# Recognition of a copper-binding protein by a helical minibinder

The target was a plastocyanin/azurin family copper-binding protein from Acetobacteraceae.

Target sequence: MRGPIVRLSPGLFLALLPAAATPSVVVPPAVAVDIADFAFGPAEIAVAPGTTIVWTNRDDIPHDVVAADAPRAFRSAPLDTDERFAFRFDREGRFPYYCSLHSRMQGVVVVR

Starting minibinder: MDLEKAFSEFKEIMIDLKENGVSSETASKVQSEISNILVAIEAEEKGLSKSEAKELKKKFKRMQVEIIRLIQLNDQ

Backbone model:
Amino acid sequence: MRGPIVRLSPGLFLALLPAAATPSVVVPPAVAVDIADFAFGPAEIAVAPGTTIVWTNRDDIPHDVVAADAPRAFRSAPLDTDERFAFRFDREGRFPYYCSLHSRMQGVVVVR
Amino acid sequence: MDLEKAFSEFKEIMIDLKENGVSSETASKVQSEISNILVAIEAEEKGLSKSEAKELKKKFKRMQVEIIRLIQLNDQ
């Protein structure tokens, strides 16, 4: 009785990688939002729980980042040009926010 | 120049807002006027040297930071 002939490819010889895989360093995820042209970019962003978002002001005028809902989960100090605000979102939900100086500057973080 | 006079007038308004509390209407009006001035300076509509424009932008930006702080104090 003859079994089927299986052809083996000799081209797999390049698999001589080092045996020790270093564990990946887990860095908390950080996501950037730019404040530019009187807008949050992106205006809507979806992130996983535990994500840190960093807002950076790119405008020549100051802005802030203020959670719209009460009680406010976050409120930055005034951010001048190139200043940054970071906040970690641990709970699922929608977190609308705005600039207190420019009421039409609005954004939302979706944590899911 | 007109911008230095405007800065002096806003500075006096800011002192009044600090002492007598912030109307959101007044803060919004002052901020809007400052933003229009900053746009005009950036567009070079005021005939300023680069050095003059930089210094005036810095002064007006500091004033906007103070307005944000006053709004936030009013928010509790």

Every structure and binding effect described here was predicted by computation, not measured.

## Round 1

The variant carrying Q31->E in helix 2, with I68->F and R69->E in helix 3, underperformed the starting design in predicted binding. Neither could be placed reliably on the target, so contacts offered no explanation. The starting design remained the parent sequence.

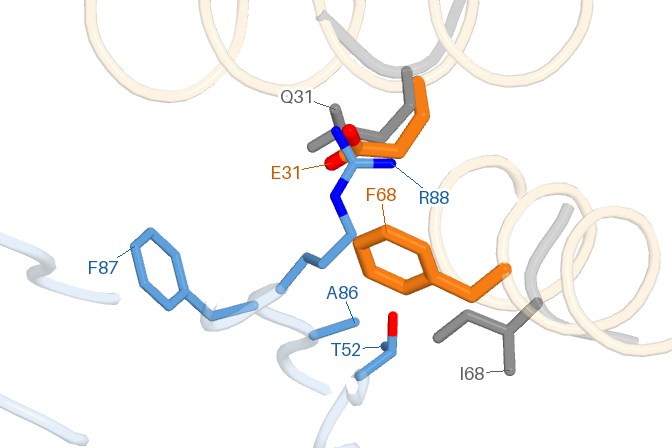
I68->F and Q31->E (old side chains gray, new ones orange) with target T52, A86, F87 and R88 (blue), the old binder overlaid on the new pose. Throughout, dashed lines are the polar contacts of just the one model drawn; the discussion ignores those that don't recur across predictions.

## Round 2

With only Q31->E and I68->F introduced, predicted affinity fell. The binding geometry remained uncertain, and retaining binder R69 did not rescue the pair.

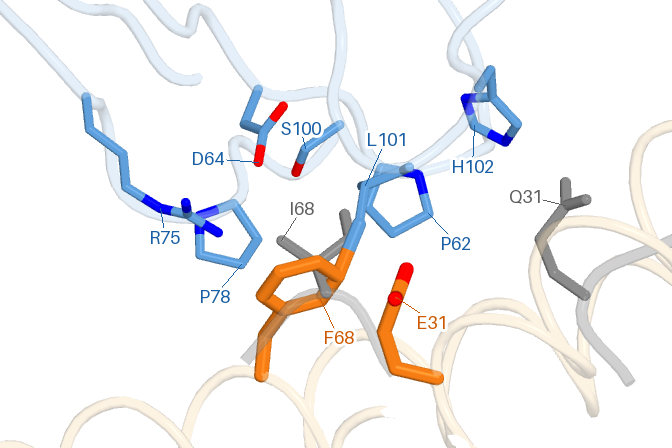
I68->F and Q31->E with target P62, D64, P78, L101 and H102.

## Round 3

With Q31->E and L38->R, predicted binding improved, and both edits entered the parent sequence. A defined interface emerged. Binder E31 lay against target loop residues L101, H102 and S103, hydrogen-bonding to the serine's backbone and side chain, natural partners for a carboxylate. Binder R38 rested on target F38, whose aromatic ring could suit a long, cationic side chain. Neither edit was tested alone.

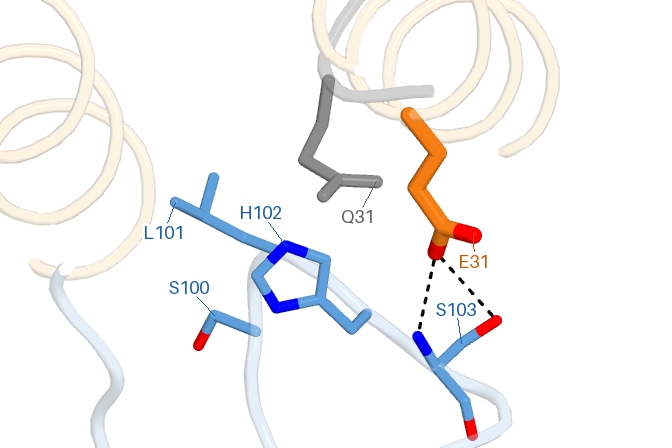
Q31->E with target S100, L101, H102 and S103, the old binder overlaid on the new pose.

## Round 4

The I68->F variant was predicted to bind less well than the parent sequence. Binder I68 had nestled among target P62, H63, D64, P78 and L101. Phenylalanine kept these neighbours and reached target C99, but binder R69 lost contact with target P78. The larger ring may have disturbed the surrounding fit.

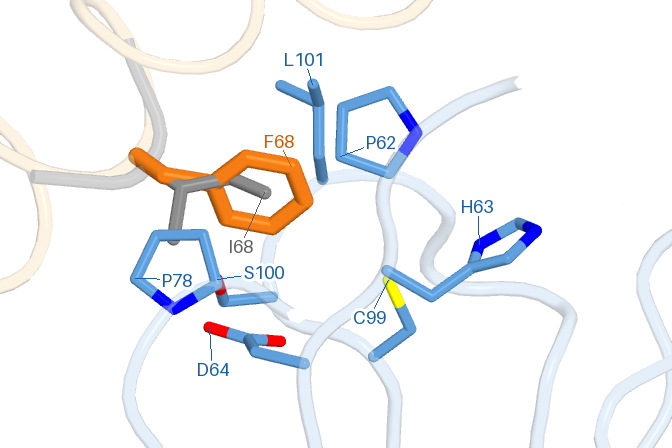
I68->F with target P62, H63, D64, P78, C99 and L101.

## Round 5

After Q72->L and D75->T, near the end of helix 3, computed affinity fell. Binder Q72 had hydrogen-bonded to target D64, R75 and the S76 backbone, while binder D75 had formed salt bridges with target R72 and R75. The variant had no dependable placement, plausibly because leucine lacked the amide and threonine the charge that suited this polar patch.

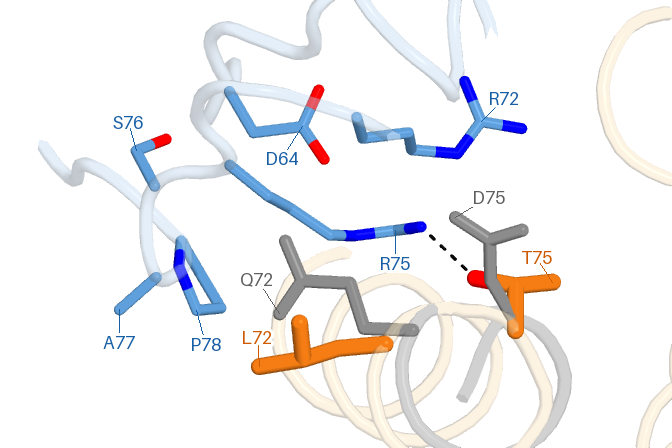
Q72->L and D75->T with target D64, R72, R75 and S76.

## Round 6

Under K61->M, Q64->M and R69->L, all in helix 3, predicted binding suffered severely. Binder K61 had formed salt bridges with target D60 and D80, binder Q64 had touched target P62 and L101, and binder R69 had touched target P78. The nonpolar replacements left the pose unresolved. Depriving the aspartates of a polar partner probably contributed.

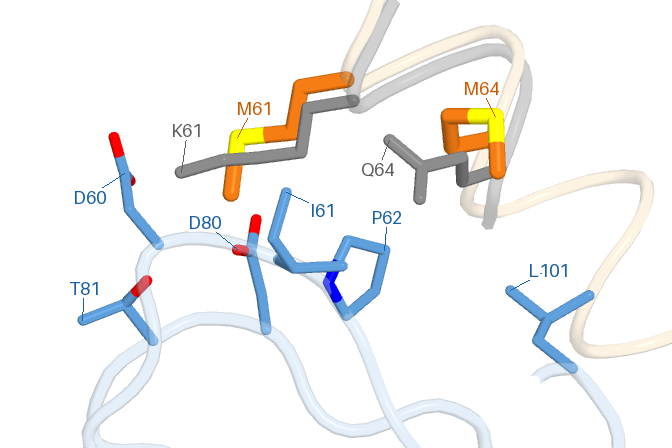
K61->M and Q64->M with target D60, P62, D80 and L101, the variant overlaid on the earlier pose.

## Round 7

The variant combining E31->D, R38->W and I68->K greatly underperformed the parent sequence in modelled binding and had no reliable orientation. The edits shortened the partner of target S103, put a bulky ring opposite target F38, and brought charge to the position between target P62, P78 and L101. Any could have been responsible.

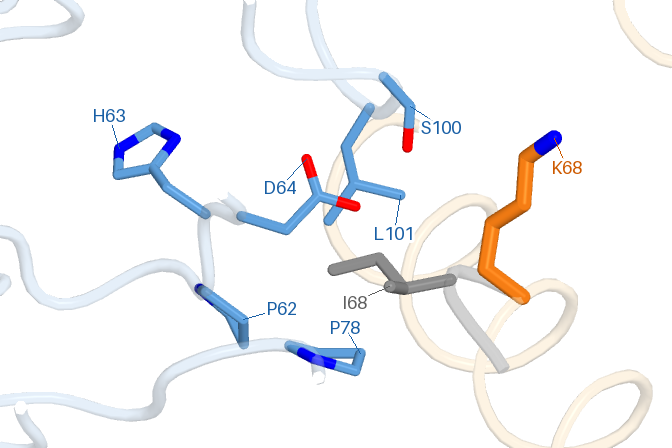
I68->K with target P62, H63, D64, P78 and L101.

## Round 8

With E31->K introduced, predicted affinity dropped. Lysine only grazed the target loop from S100 to S103, and the glutamate's hydrogen bonds disappeared. This isolated edit suggested that target S103 favoured a hydrogen-bond acceptor, which a lysine side chain could not supply.

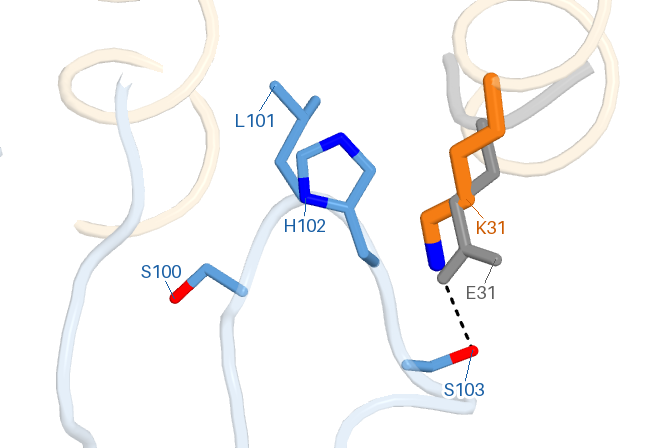
E31->K with target S100, L101, H102 and S103.

## Round 9

In the case of K61->G, computed binding suffered. The salt bridges to target D60 and D80 vanished, leaving a glancing contact with target P62. Besides offering the aspartates no side chain, glycine may have made helix 3 less stable.

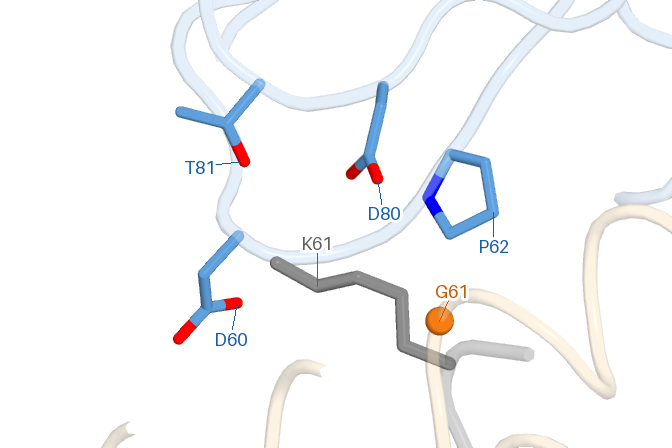
K61->G with target D60, P62, D80 and T81.

## Round 10

The E31->W variant fell short of the parent sequence in predicted binding and could not be positioned with confidence. Tryptophan was probably too bulky for the glutamate's place beside target L101 and H102, and could not accept hydrogen bonds from target S103 as the carboxylate had.

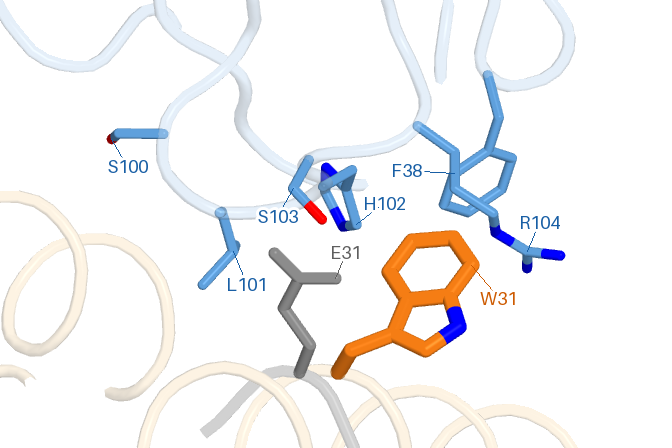
E31->W with target F38, L101, H102, S103 and R104.

## Round 11

With E31->D and I34->V in helix 2, modelled affinity declined. Binder D31 still hydrogen-bonded to the side chain of target S103, but lost the backbone bond and the close fit against the loop. Valine, like isoleucine, touched target L101. The contacts pointed to aspartate's shorter reach, although a cost from valine could not be excluded.

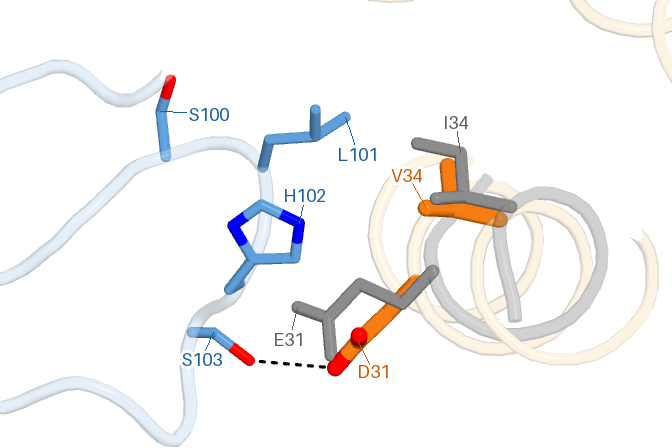
E31->D and I34->V with target S100, L101, H102 and S103.

## Round 12

For K61->R and I67->E, predicted binding suffered heavily, and the pose became uncertain. Arginine preserved the positive charge that had faced target D60 and D80, though in a bulkier form. Glutamate replaced a hydrophobic neighbour of target L101. Crowding at the former site or buried charge at the latter might have explained the loss.

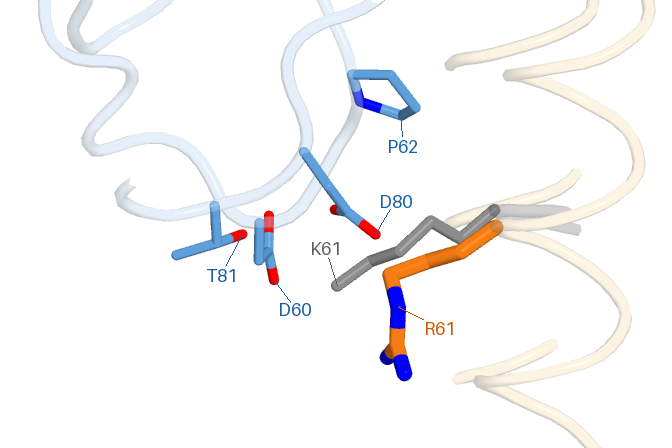
K61->R with target D60, P62, D80 and T81.

## Round 13

The I34->W and I68->Y variant trailed the parent sequence in computed binding, with no trustworthy pose. Both binder isoleucines had leaned on target L101, from different helices, so the large aromatic replacements may have overfilled the space around it.

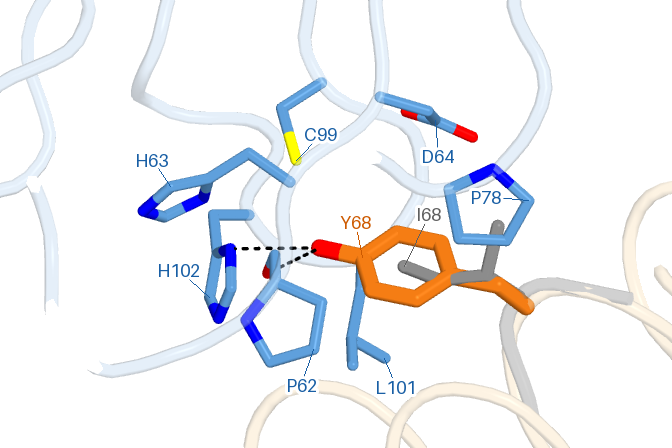
I68->Y with target P62, H63, D64, P78 and L101.

## Round 14

With F10->L, A40->E and N74->Q, one in each helix, predicted affinity rose, and all were carried forward. None of these positions contacted the target consistently, before or after. Binder E31 even lost its packing against target S103, as did binder K61 against target D60. The contacts did not explain the gain.

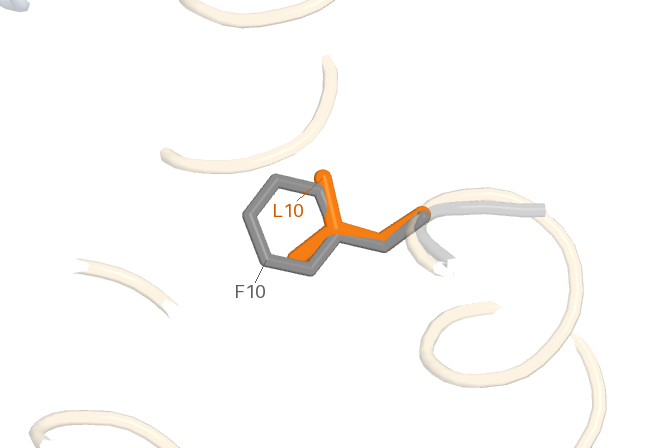
F10->L, with no target residue near enough to be drawn.

## Round 15

Under R38->N and I71->V, modelled binding suffered sharply. Binder N38 gave up the arginine's contact with target F38 and merely brushed target I61, while binder V71 scarcely reached target S100, where isoleucine had rested. Binder K61 regained its packing against target D60, but this apparently could not offset the shorter side chains.

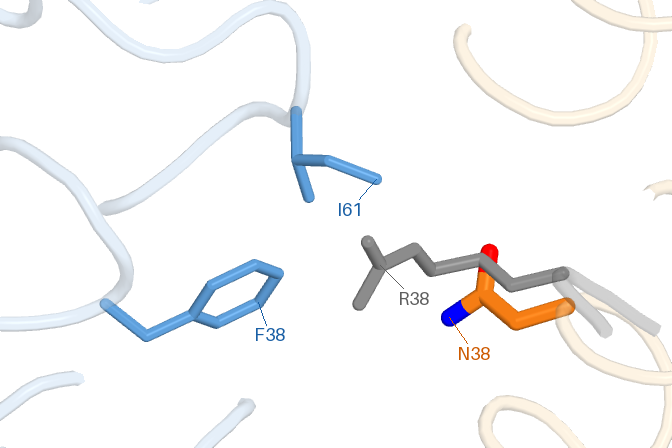
R38->N with target F38 and I61.

## Round 16

The K61->N variant outperformed the parent sequence in predicted binding and replaced it. Lysine had formed a salt bridge with target D80. Asparagine instead hydrogen-bonded to that residue and to the backbone of target D60, while staying against target P62. Binder K57 gained a salt bridge with target D60, so the compact amide may have let both aspartates find partners.

Elsewhere, binder E31 gained packing against target L101, while binder I67 and I71 lost theirs against target L101 and S100, respectively.

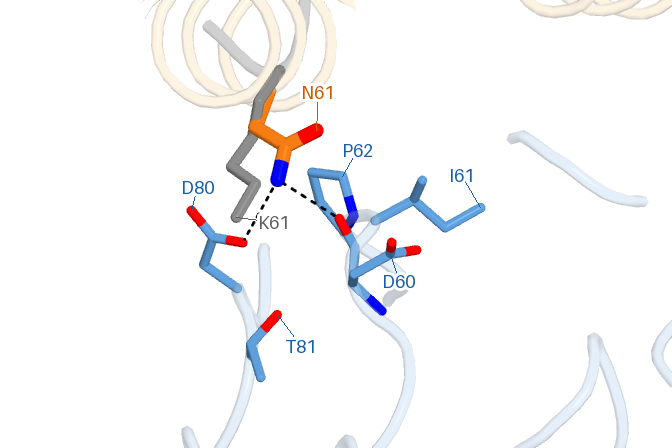
K61->N with target D60, I61, P62 and D80.

## Round 17

With V65->I and I68->F introduced, computed affinity rose, and both edits were kept. Binder I65 retained valine's contacts with target P62 and P78 and extended to D80. Binder F68 added target C99 and S100 to the isoleucine's former neighbours. Binder R38 also reached target I61, although binder E42 came near the like-charged target D60.

I68->F alone had lowered predicted binding in round 4, but this time binder R69 stayed against target P78. The ring's value seemed to depend on context, whether from V65->I or the edits retained in between.

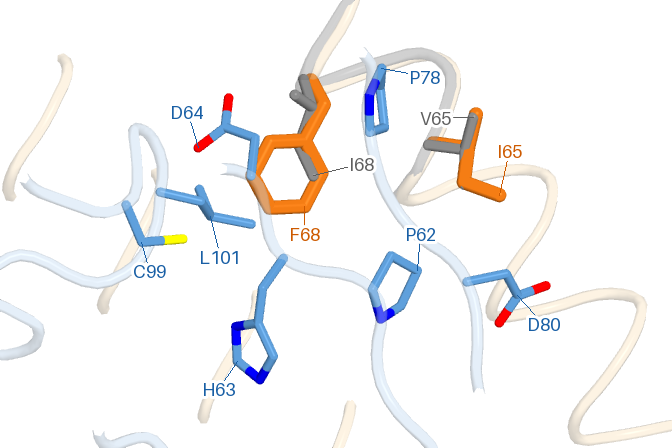
I68->F and V65->I with target P62, P78, D80, C99 and L101.

## Round 18

In the case of K50->E, R69->E and Q72->M, predicted binding suffered. Binder position 50 made no lasting target contact either way, and binder E69 still touched target P78. Binder M72 lay against target R75 but lost the glutamine's hydrogen bonds, the likeliest cost in light of round 5. Binder I67 regained target L101, while binder F68 lost target S100.

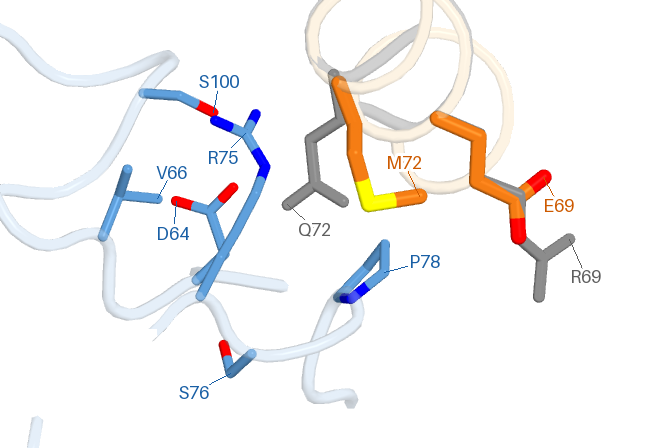
Q72->M and R69->E with target D64, R75, S76 and P78.

## What the target asked of a binder

The best design came from round 17 and was predicted to bind far better than the start, through a confidently modelled interface. It carried F10->L, Q31->E, L38->R, A40->E, K61->N, V65->I, I68->F and N74->Q.

Final sequence: MDLEKAFSELKEIMIDLKENGVSSETASKVESEISNIRVEIEAEEKGLSKSEAKELKKKFNRMQIEIFRLIQLQDQ

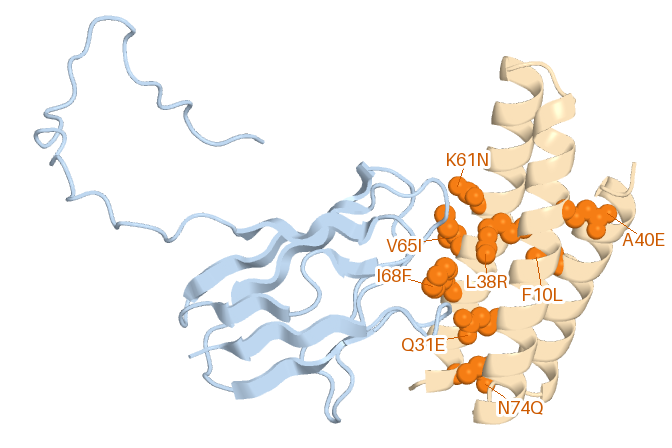
The final complex, with the target pale blue, the binder pale orange and side chains that differ from the start as orange spheres.

The predictions favoured a hydrophobic centre with polar edges, presented to the target's loops by helices 2 and 3. In the centre, binder I34, I65 and F68, flanked by Q64 and R69, covered target P62, P78 and L101. Phenylalanine at binder position 68 was favoured only alongside other edits.

At the edges, the models preferred glutamate at binder position 31, long enough to accept hydrogen bonds from target S103, and arginine at binder position 38 against target F38. Binder N61 and K57 complemented target D60 and D80. The amide of binder Q72 suited target D64 and the S76 backbone, and the carboxylate of binder D75 paired with target R72 and R75.

The clearest binder changes to avoid were lysine or tryptophan at 31 and glycine at 61. Less certainly, since the edits came in groups, the predictions disfavoured shorter side chains at 31, 38 and 71, charge at 67 or 68, large aromatics at 34 and 68 together, and nonpolar replacements at 61 or 72.